# Side-chain swaps in a minibinder against ribosomal protein uS8

The target was small ribosomal subunit protein uS8 from Syntrophus aciditrophicus.

Target sequence: MGMTDPIADMLTRIRNANRVHFKSVDVVYSGVNVNIAKVLKKTGYIGGYDVKKDEKGHDVLKVYLKYPDSKRTIINDIQRVSKPGRRVYVKGDEIPKVLNGYGVAIISTSKGVITDKEAREKSVGGEVLCKVW

Starting binder sequence: SKFTLEEIIELYKIFLAGAPPEKLDKYGAKFLGISEEEYKNYFDNGLAEELYEMVKKRFKKHLNKKGEMSLEKFEEIIKKVLEEVEEEEKKEQ

Folding the sequences together gives this model.
Amino acid sequence: MGMTDPIADMLTRIRNANRVHFKSVDVVYSGVNVNIAKVLKKTGYIGGYDVKKDEKGHDVLKVYLKYPDSKRTIINDIQRVSKPGRRVYVKGDEIPKVLNGYGVAIISTSKGVITDKEAREKSVGGEVLCKVW
Amino acid sequence: SKFTLEEIIELYKIFLAGAPPEKLDKYGAKFLGISEEEYKNYFDNGLAEELYEMVKKRFKKHLNKKGEMSLEKFEEIIKKVLEEVEEEEKKEQ
């Protein structure tokens, strides 16, 4: 049985791994998931990512998590916004801030998978994939 | 197939990372045979590494003479955790 929302699955695995202070987490590989990881790295929420092969030769996306110390986390929460069956789109002039600018929304646009700040600067709209803070 | 302790720990991490978020602490605590409150206290006190040494010790008991465990044995251990949590949830409501 195939996975119905690879983005939601990745976000759940990141959230769980973050909760239990794992140094990294393996998530399902997809082009969109890599692009989300790229944004998370650029914005400082994760330490990095690699695409590797599992023992069966299938691609796996490994996400390296980051912690300021043994108790605290960099990611406080990460949530799916647009879902299969209930998509969420915003126009380039209607891009809302996450927590008044404290957090980040990740938006799939014609200019790529970018942050709400970047989408606003470029005046492009798109599908709001997730938000993180 | 046969897996080393390091590989089994990676499989365990995959299992926990994929858990329903509301069951994450329940599964972790059940595997270790401790209460959820005790499990959460390890993280609250910055002691996650100590907790994962306990996880390693739990799996070490199931390794063969070569220091390996089959995937089937790993899955059996995880299945028991899932079943025990389900039973406790039925008793609660």

Every structure and effect described here came from computational prediction, and none was measured.

1. D25G+D44E, in binder helices 2 and 3, was predicted to impair binding, so the starting design remained the parent sequence. Asp25 had formed a salt bridge with target Arg19, while Asp44 had only grazed target Lys71. The mutant could not be placed reliably. Glycine removes the charge and tends to destabilize helices, but its effect could not be separated from that of D44E.

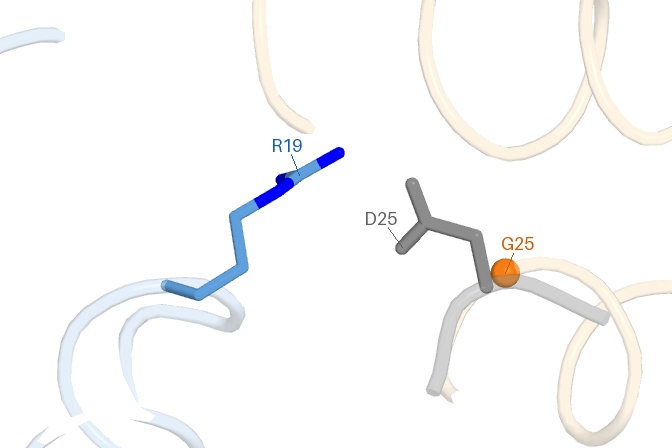
D25G laid onto the parent sequence's pose near target Arg19, with the old side chain gray, the new one orange and target residues blue. Each close-up shows one of several predicted models, with close polar atoms joined by dashes; the text goes by what most predictions agree on, which may be fewer bonds.

2. F3K+I14N+L82R was predicted to improve binding greatly and became the parent sequence. In strand 1, Phe3 had made no lasting contact, whereas Lys3 formed a salt bridge with target Glu55. Helix 1 lost the backbone hydrogen bond between Ile14 and target Arg13, and Asn14 only brushed target Arg13 and Asp26. Position 82, in helix 5, had no consistent contact either way. The new charge pair was a plausible contributor, though no swap was tested alone.

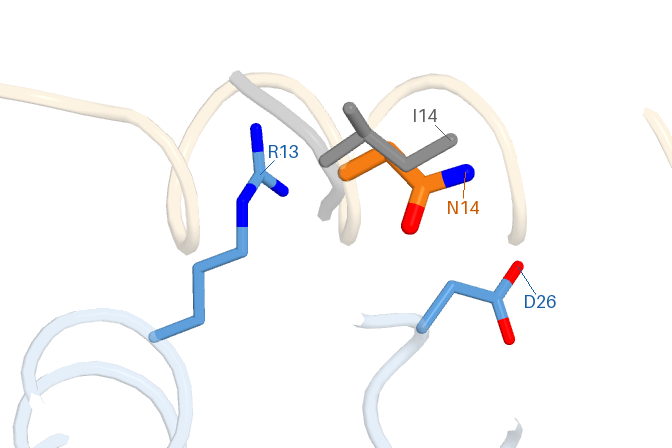
I14N beside target Arg13 and Asp26.

3. L16Y+F43W, in helices 1 and 3, was predicted to be harmful. Tyr16 kept leucine's contact with target Phe22 and added Val20, while Trp43 kept phenylalanine's contact with target Val20 and added Arg19. Binder Asn14 gained packing and a hydrogen bond with target Asp26, but binder Leu24 lost its packing against target Arg19 and Val20. The larger rings may have crowded it out.

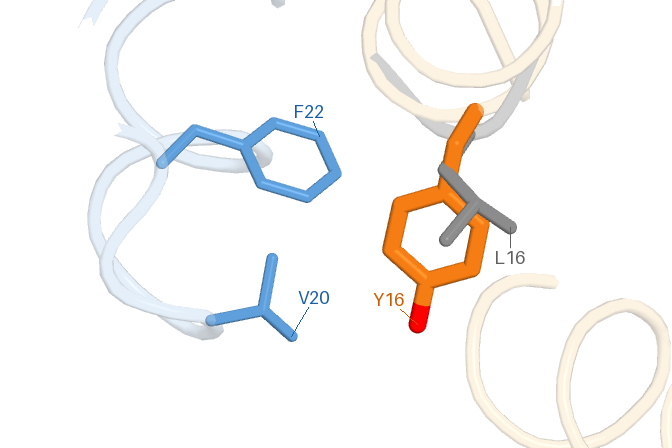
L16Y with target Val20 and Phe22.

4. A48L, in helix 4, was predicted to be strongly deleterious. Ala48 had rested against target His21, and the mutant had no dependable binding pose. An alanine already in contact with the target may leave no room for leucine's three extra carbons.

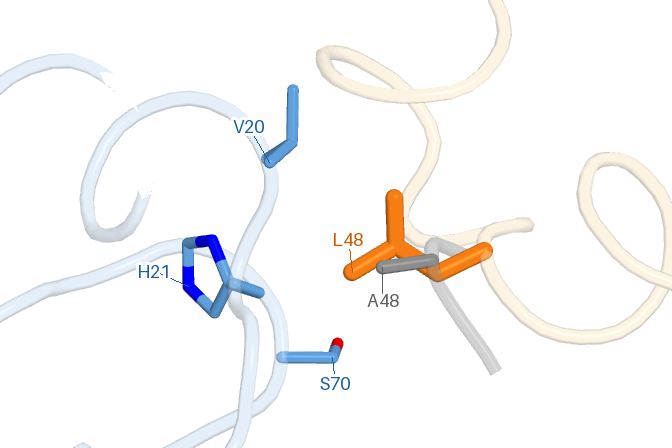
A48L near target Val20, His21 and Ser70.

5. For K13M, in helix 1, the prediction was severely impaired binding. Lysine and methionine both lay against target Phe22, and binder Asn14 gained packing and a hydrogen bond with target Asp26. These contacts did not explain the loss, although lysine's positive charge may have mattered.

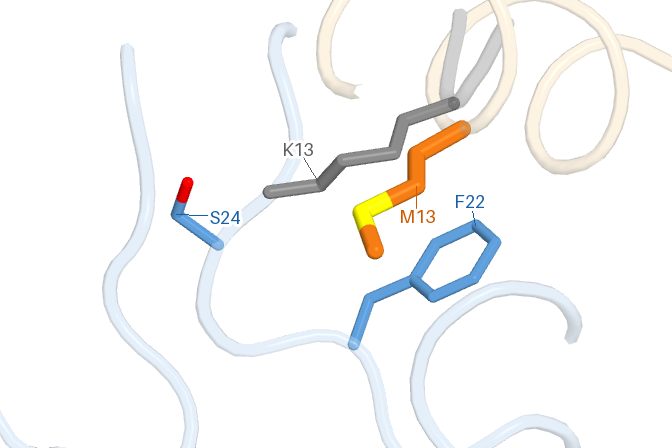
K13M alongside target Phe22 and Ser24.

6. G18W, at the end of helix 1, was predicted to be very harmful. Gly18 had lightly touched target Arg13, and the position of the mutant on the target was uncertain. Glycine takes little space and allows backbone turns that other residues resist, so tryptophan may have caused crowding or strain.

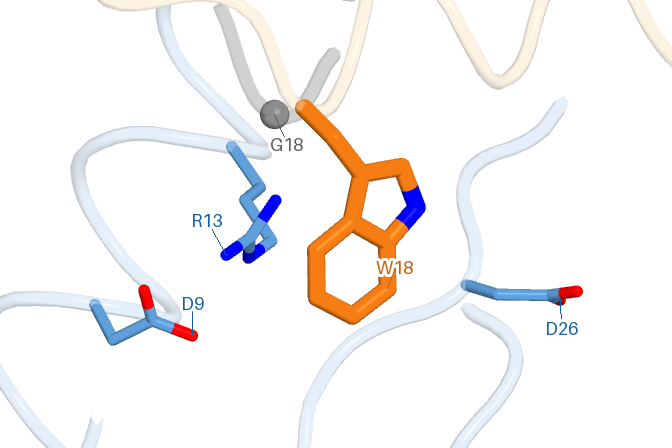
G18W among target Asp9, Arg13 and Asp26.

7. F43V, in helix 3, was predicted to be highly beneficial and was carried forward. Phe43 had leaned on target Val20, whereas Val43 lay against target Arg19, and neighboring binder Asp44 gained a salt bridge to that arginine. As a lone swap, it could be credited with the gain. A smaller hydrophobic side chain perhaps let the helix settle more comfortably against the target.

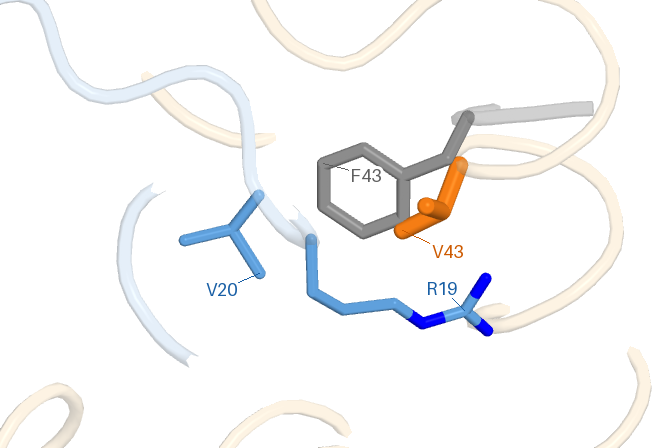
F43V next to target Arg19 and Val20.

8. N14F+K40E+N45S was predicted to impair binding relative to the new parent sequence. Where Asn14 had made only marginal contacts, Phe14 packed against target Arg13 and formed a backbone hydrogen bond with it. In helix 3, positions 40 and 45 still only skimmed target Arg19 and Lys71, respectively. The contacts offered no clear cause for the decline.

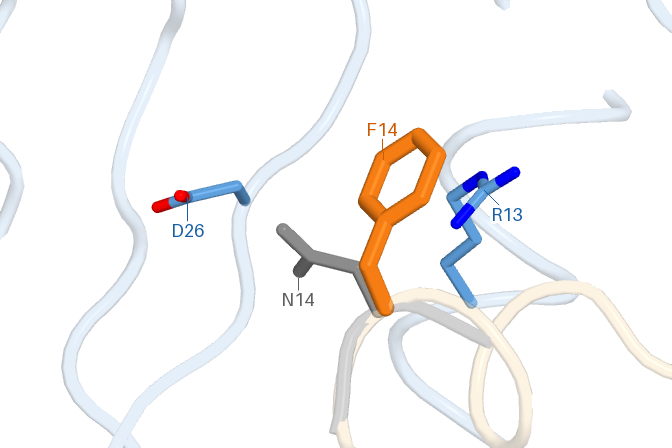
N14F with target Arg13 and Asp26.

9. E10P+G18Q, both in helix 1, was predicted to be deleterious. Glu10 had formed a salt bridge with target Lys62, despite lying near the like charge of target Asp26. Pro10 made no persistent contact, while Gln18 packed against target Arg13, which glycine had scarcely reached. The lost bridge, proline's disruption of a helix or the removal of glycine could each have contributed.

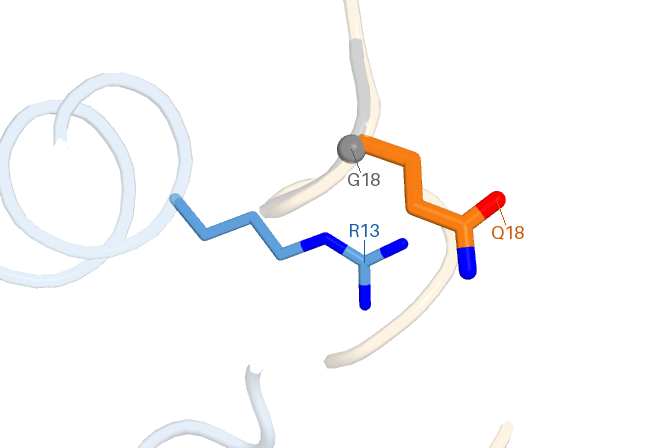
G18Q beside target Arg13.

10. With D25E+Y52M, binding was predicted to improve, and both swaps entered the parent sequence. In helix 2, the longer Glu25 preserved the salt bridge to target Arg19. In helix 4, Tyr52 had lacked a stable contact in the preceding parent sequence, whereas Met52 settled against target Phe22. Flexible, nonpolar methionine suits an aromatic surface, but either swap might have supplied the benefit.

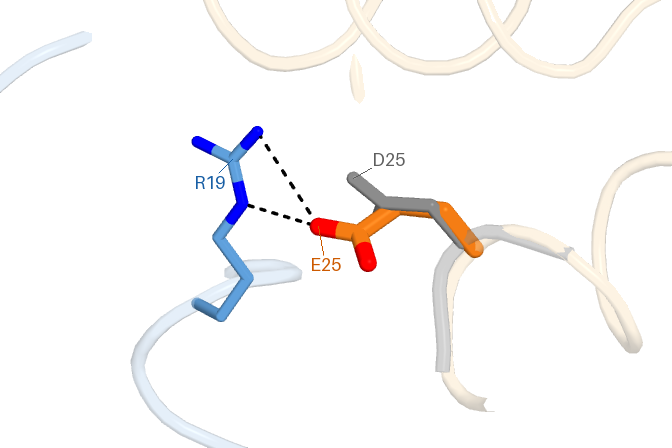
D25E with target Arg19.

11. E10Y+L24Y was predicted to impair binding sharply. Glu10 had paired with target Lys62, and Leu24, in helix 2, had nestled against target Asn16, Arg19 and Val20. No trustworthy pose emerged for the mutant. One tyrosine removed a charge, and the other may have been too bulky for the space that leucine filled.

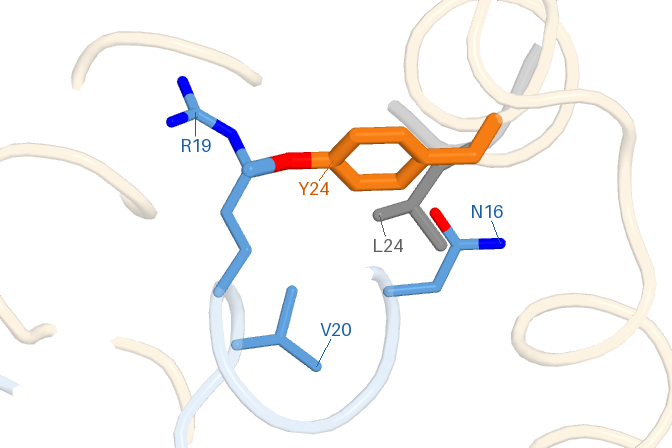
L24Y among target Asn16, Arg19 and Val20.

12. A17H, in helix 1, was predicted to be highly deleterious. Ala17 had made a backbone hydrogen bond with target Asn16, and the mutant's placement was unresolved. Such a bond requires the chains to approach closely, probably leaving too little room for a histidine ring.

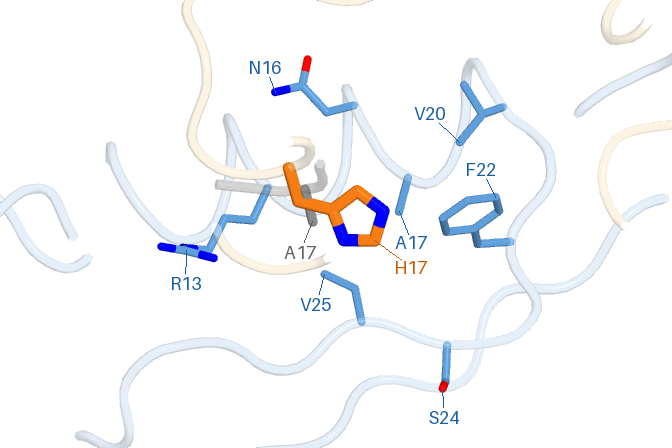
A17H with nearby target residues, including Arg13, Asn16, Val20 and Phe22.

13. D44T, in helix 3, was predicted to be neutral and was not kept. Asp44's salt bridge with target Arg19 gave way to a faint contact between Thr44 and target Lys71, and binder Val43 also lost its packing on that arginine. Meanwhile, binder Lys13 gained a hydrogen bond to target Ser24, and binder Pro21 a backbone hydrogen bond to target Arg19. Either these compensated, or the lost contacts had contributed little.

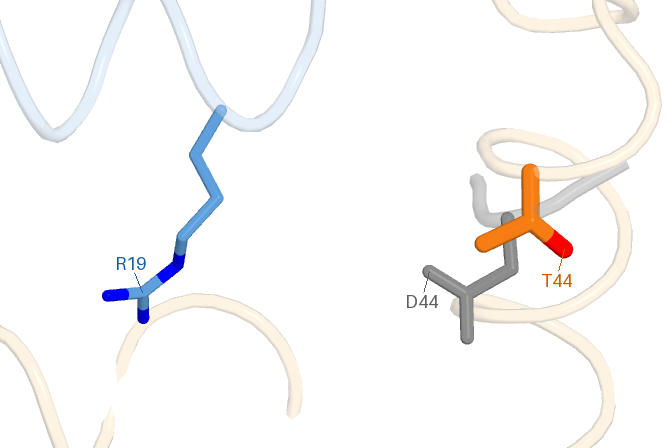
D44T near target Arg19.

14. For G46E+M52F, a strongly harmful effect was predicted. Gly46, in the loop between helices 3 and 4, had formed a backbone hydrogen bond with target Ser70, whereas Glu46 packed against target Ser70 and Lys71 without it. Phe52 scarcely reached target Phe22, on which methionine had rested. Both positions may have depended on flexibility, of the backbone in one case and the side chain in the other, but their effects were not separated.

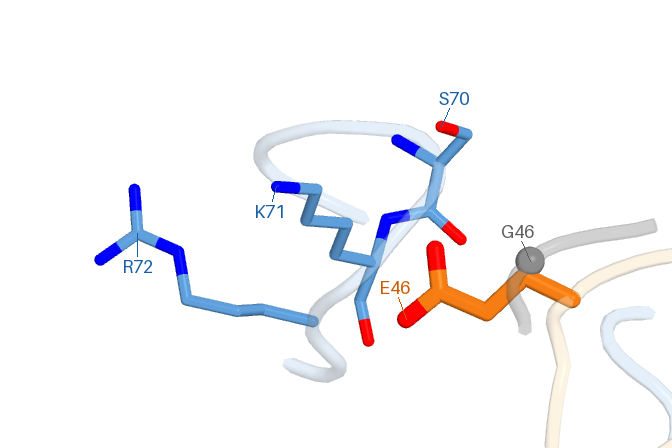
G46E alongside target Ser70, Lys71 and Arg72.

15. K3E+L24I was predicted to be harmful. Reversing the charge at position 3 removed the salt bridge to target Glu55. Ile24 retained contact with target Asn16 and Arg19 but lost Val20, possibly because isoleucine branches closer to the backbone. Binder Val43 and Asp44 lost their interactions with target Arg19. New hydrogen bonds from binder Lys13, Asn14 and Pro21 to target Ser24, Arg13 and Arg19, respectively, apparently did not compensate.

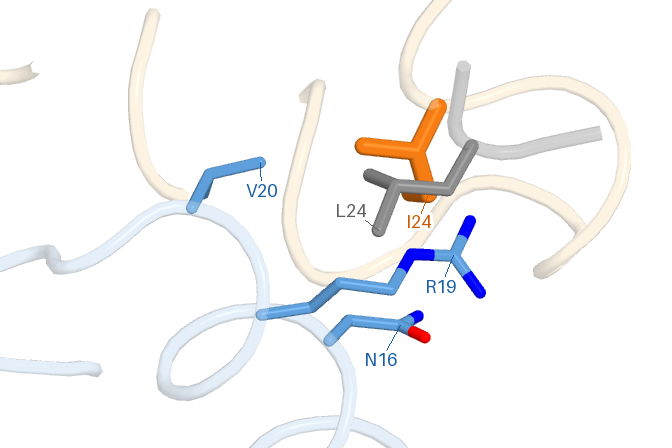
L24I with target Asn16, Arg19 and Val20.

16. L16F+L24I+D44E was predicted to impair binding greatly. Phe16 reached target Val20 as well as Phe22, while Ile24 lost contact with that valine. Glu44 gave up the salt bridge to target Arg19 and merely grazed Lys71, and binder Val43 also left the arginine. Binder Lys13, Asn14 and Pro21 gained the same hydrogen bonds as in the previous mutant. As with L16Y, a ring at position 16 may have competed with position 24, although Ile24 had also missed target Val20 without one.

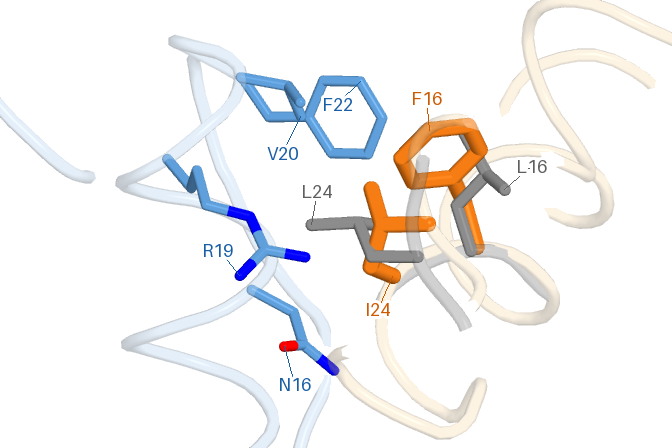
L24I and L16F near target Asn16, Arg19, Val20 and Phe22.

The best design overall was mutant 10, which carried F3K+I14N+D25E+F43V+Y52M+L82R. It was predicted to bind far better than the starting design, with a confidently modelled interface.

Final binder sequence: SKKTLEEIIELYKNFLAGAPPEKLEKYGAKFLGISEEEYKNYVDNGLAEELMEMVKKRFKKHLNKKGEMSLEKFEEIIKKVREEVEEEEKKEQ

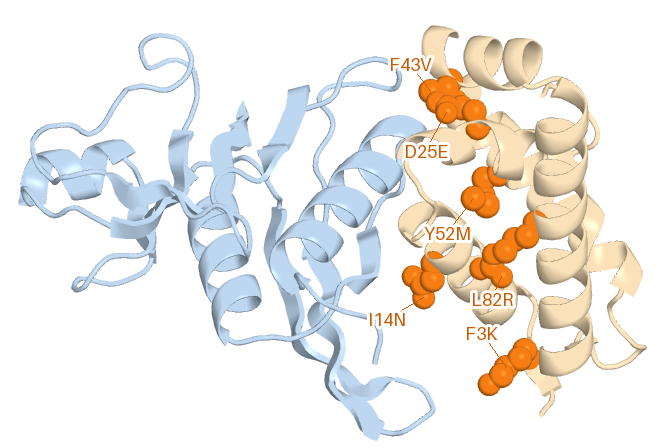
The whole final complex, with the target pale blue, the binder pale orange and side chains that differ from the start as orange spheres.

Against this target, the predictions favored moderately sized nonpolar side chains around target Arg19, Val20 and Phe22. On the binder, these were Leu24 spanning target Asn16, Arg19 and Val20, Val43 against target Arg19, and Leu16 and Met52 against target Phe22. Binder Lys13 also lay on that ring and was strongly preferred to methionine.

Around this patch, the favored design offered complementary charges: binder Lys3 for target Glu55, binder Glu10 for target Lys62, and an acidic residue at binder position 25 for target Arg19. Binder Asp44 also paired with that arginine but appeared replaceable by threonine. Small binder residues suited the close approaches, with Ala17 and Ala19 making backbone hydrogen bonds to target Asn16, and Gly46 to target Ser70.

The predictions most clearly disfavored added bulk at binder positions 17, 18 and 48, and phenylalanine in place of valine at 43. With less certainty, because the swaps came in combinations, they also argued against aromatic rings at 16, 24 and 52, replacing Gly46, and removing or reversing the charges at 3, 10 and 25.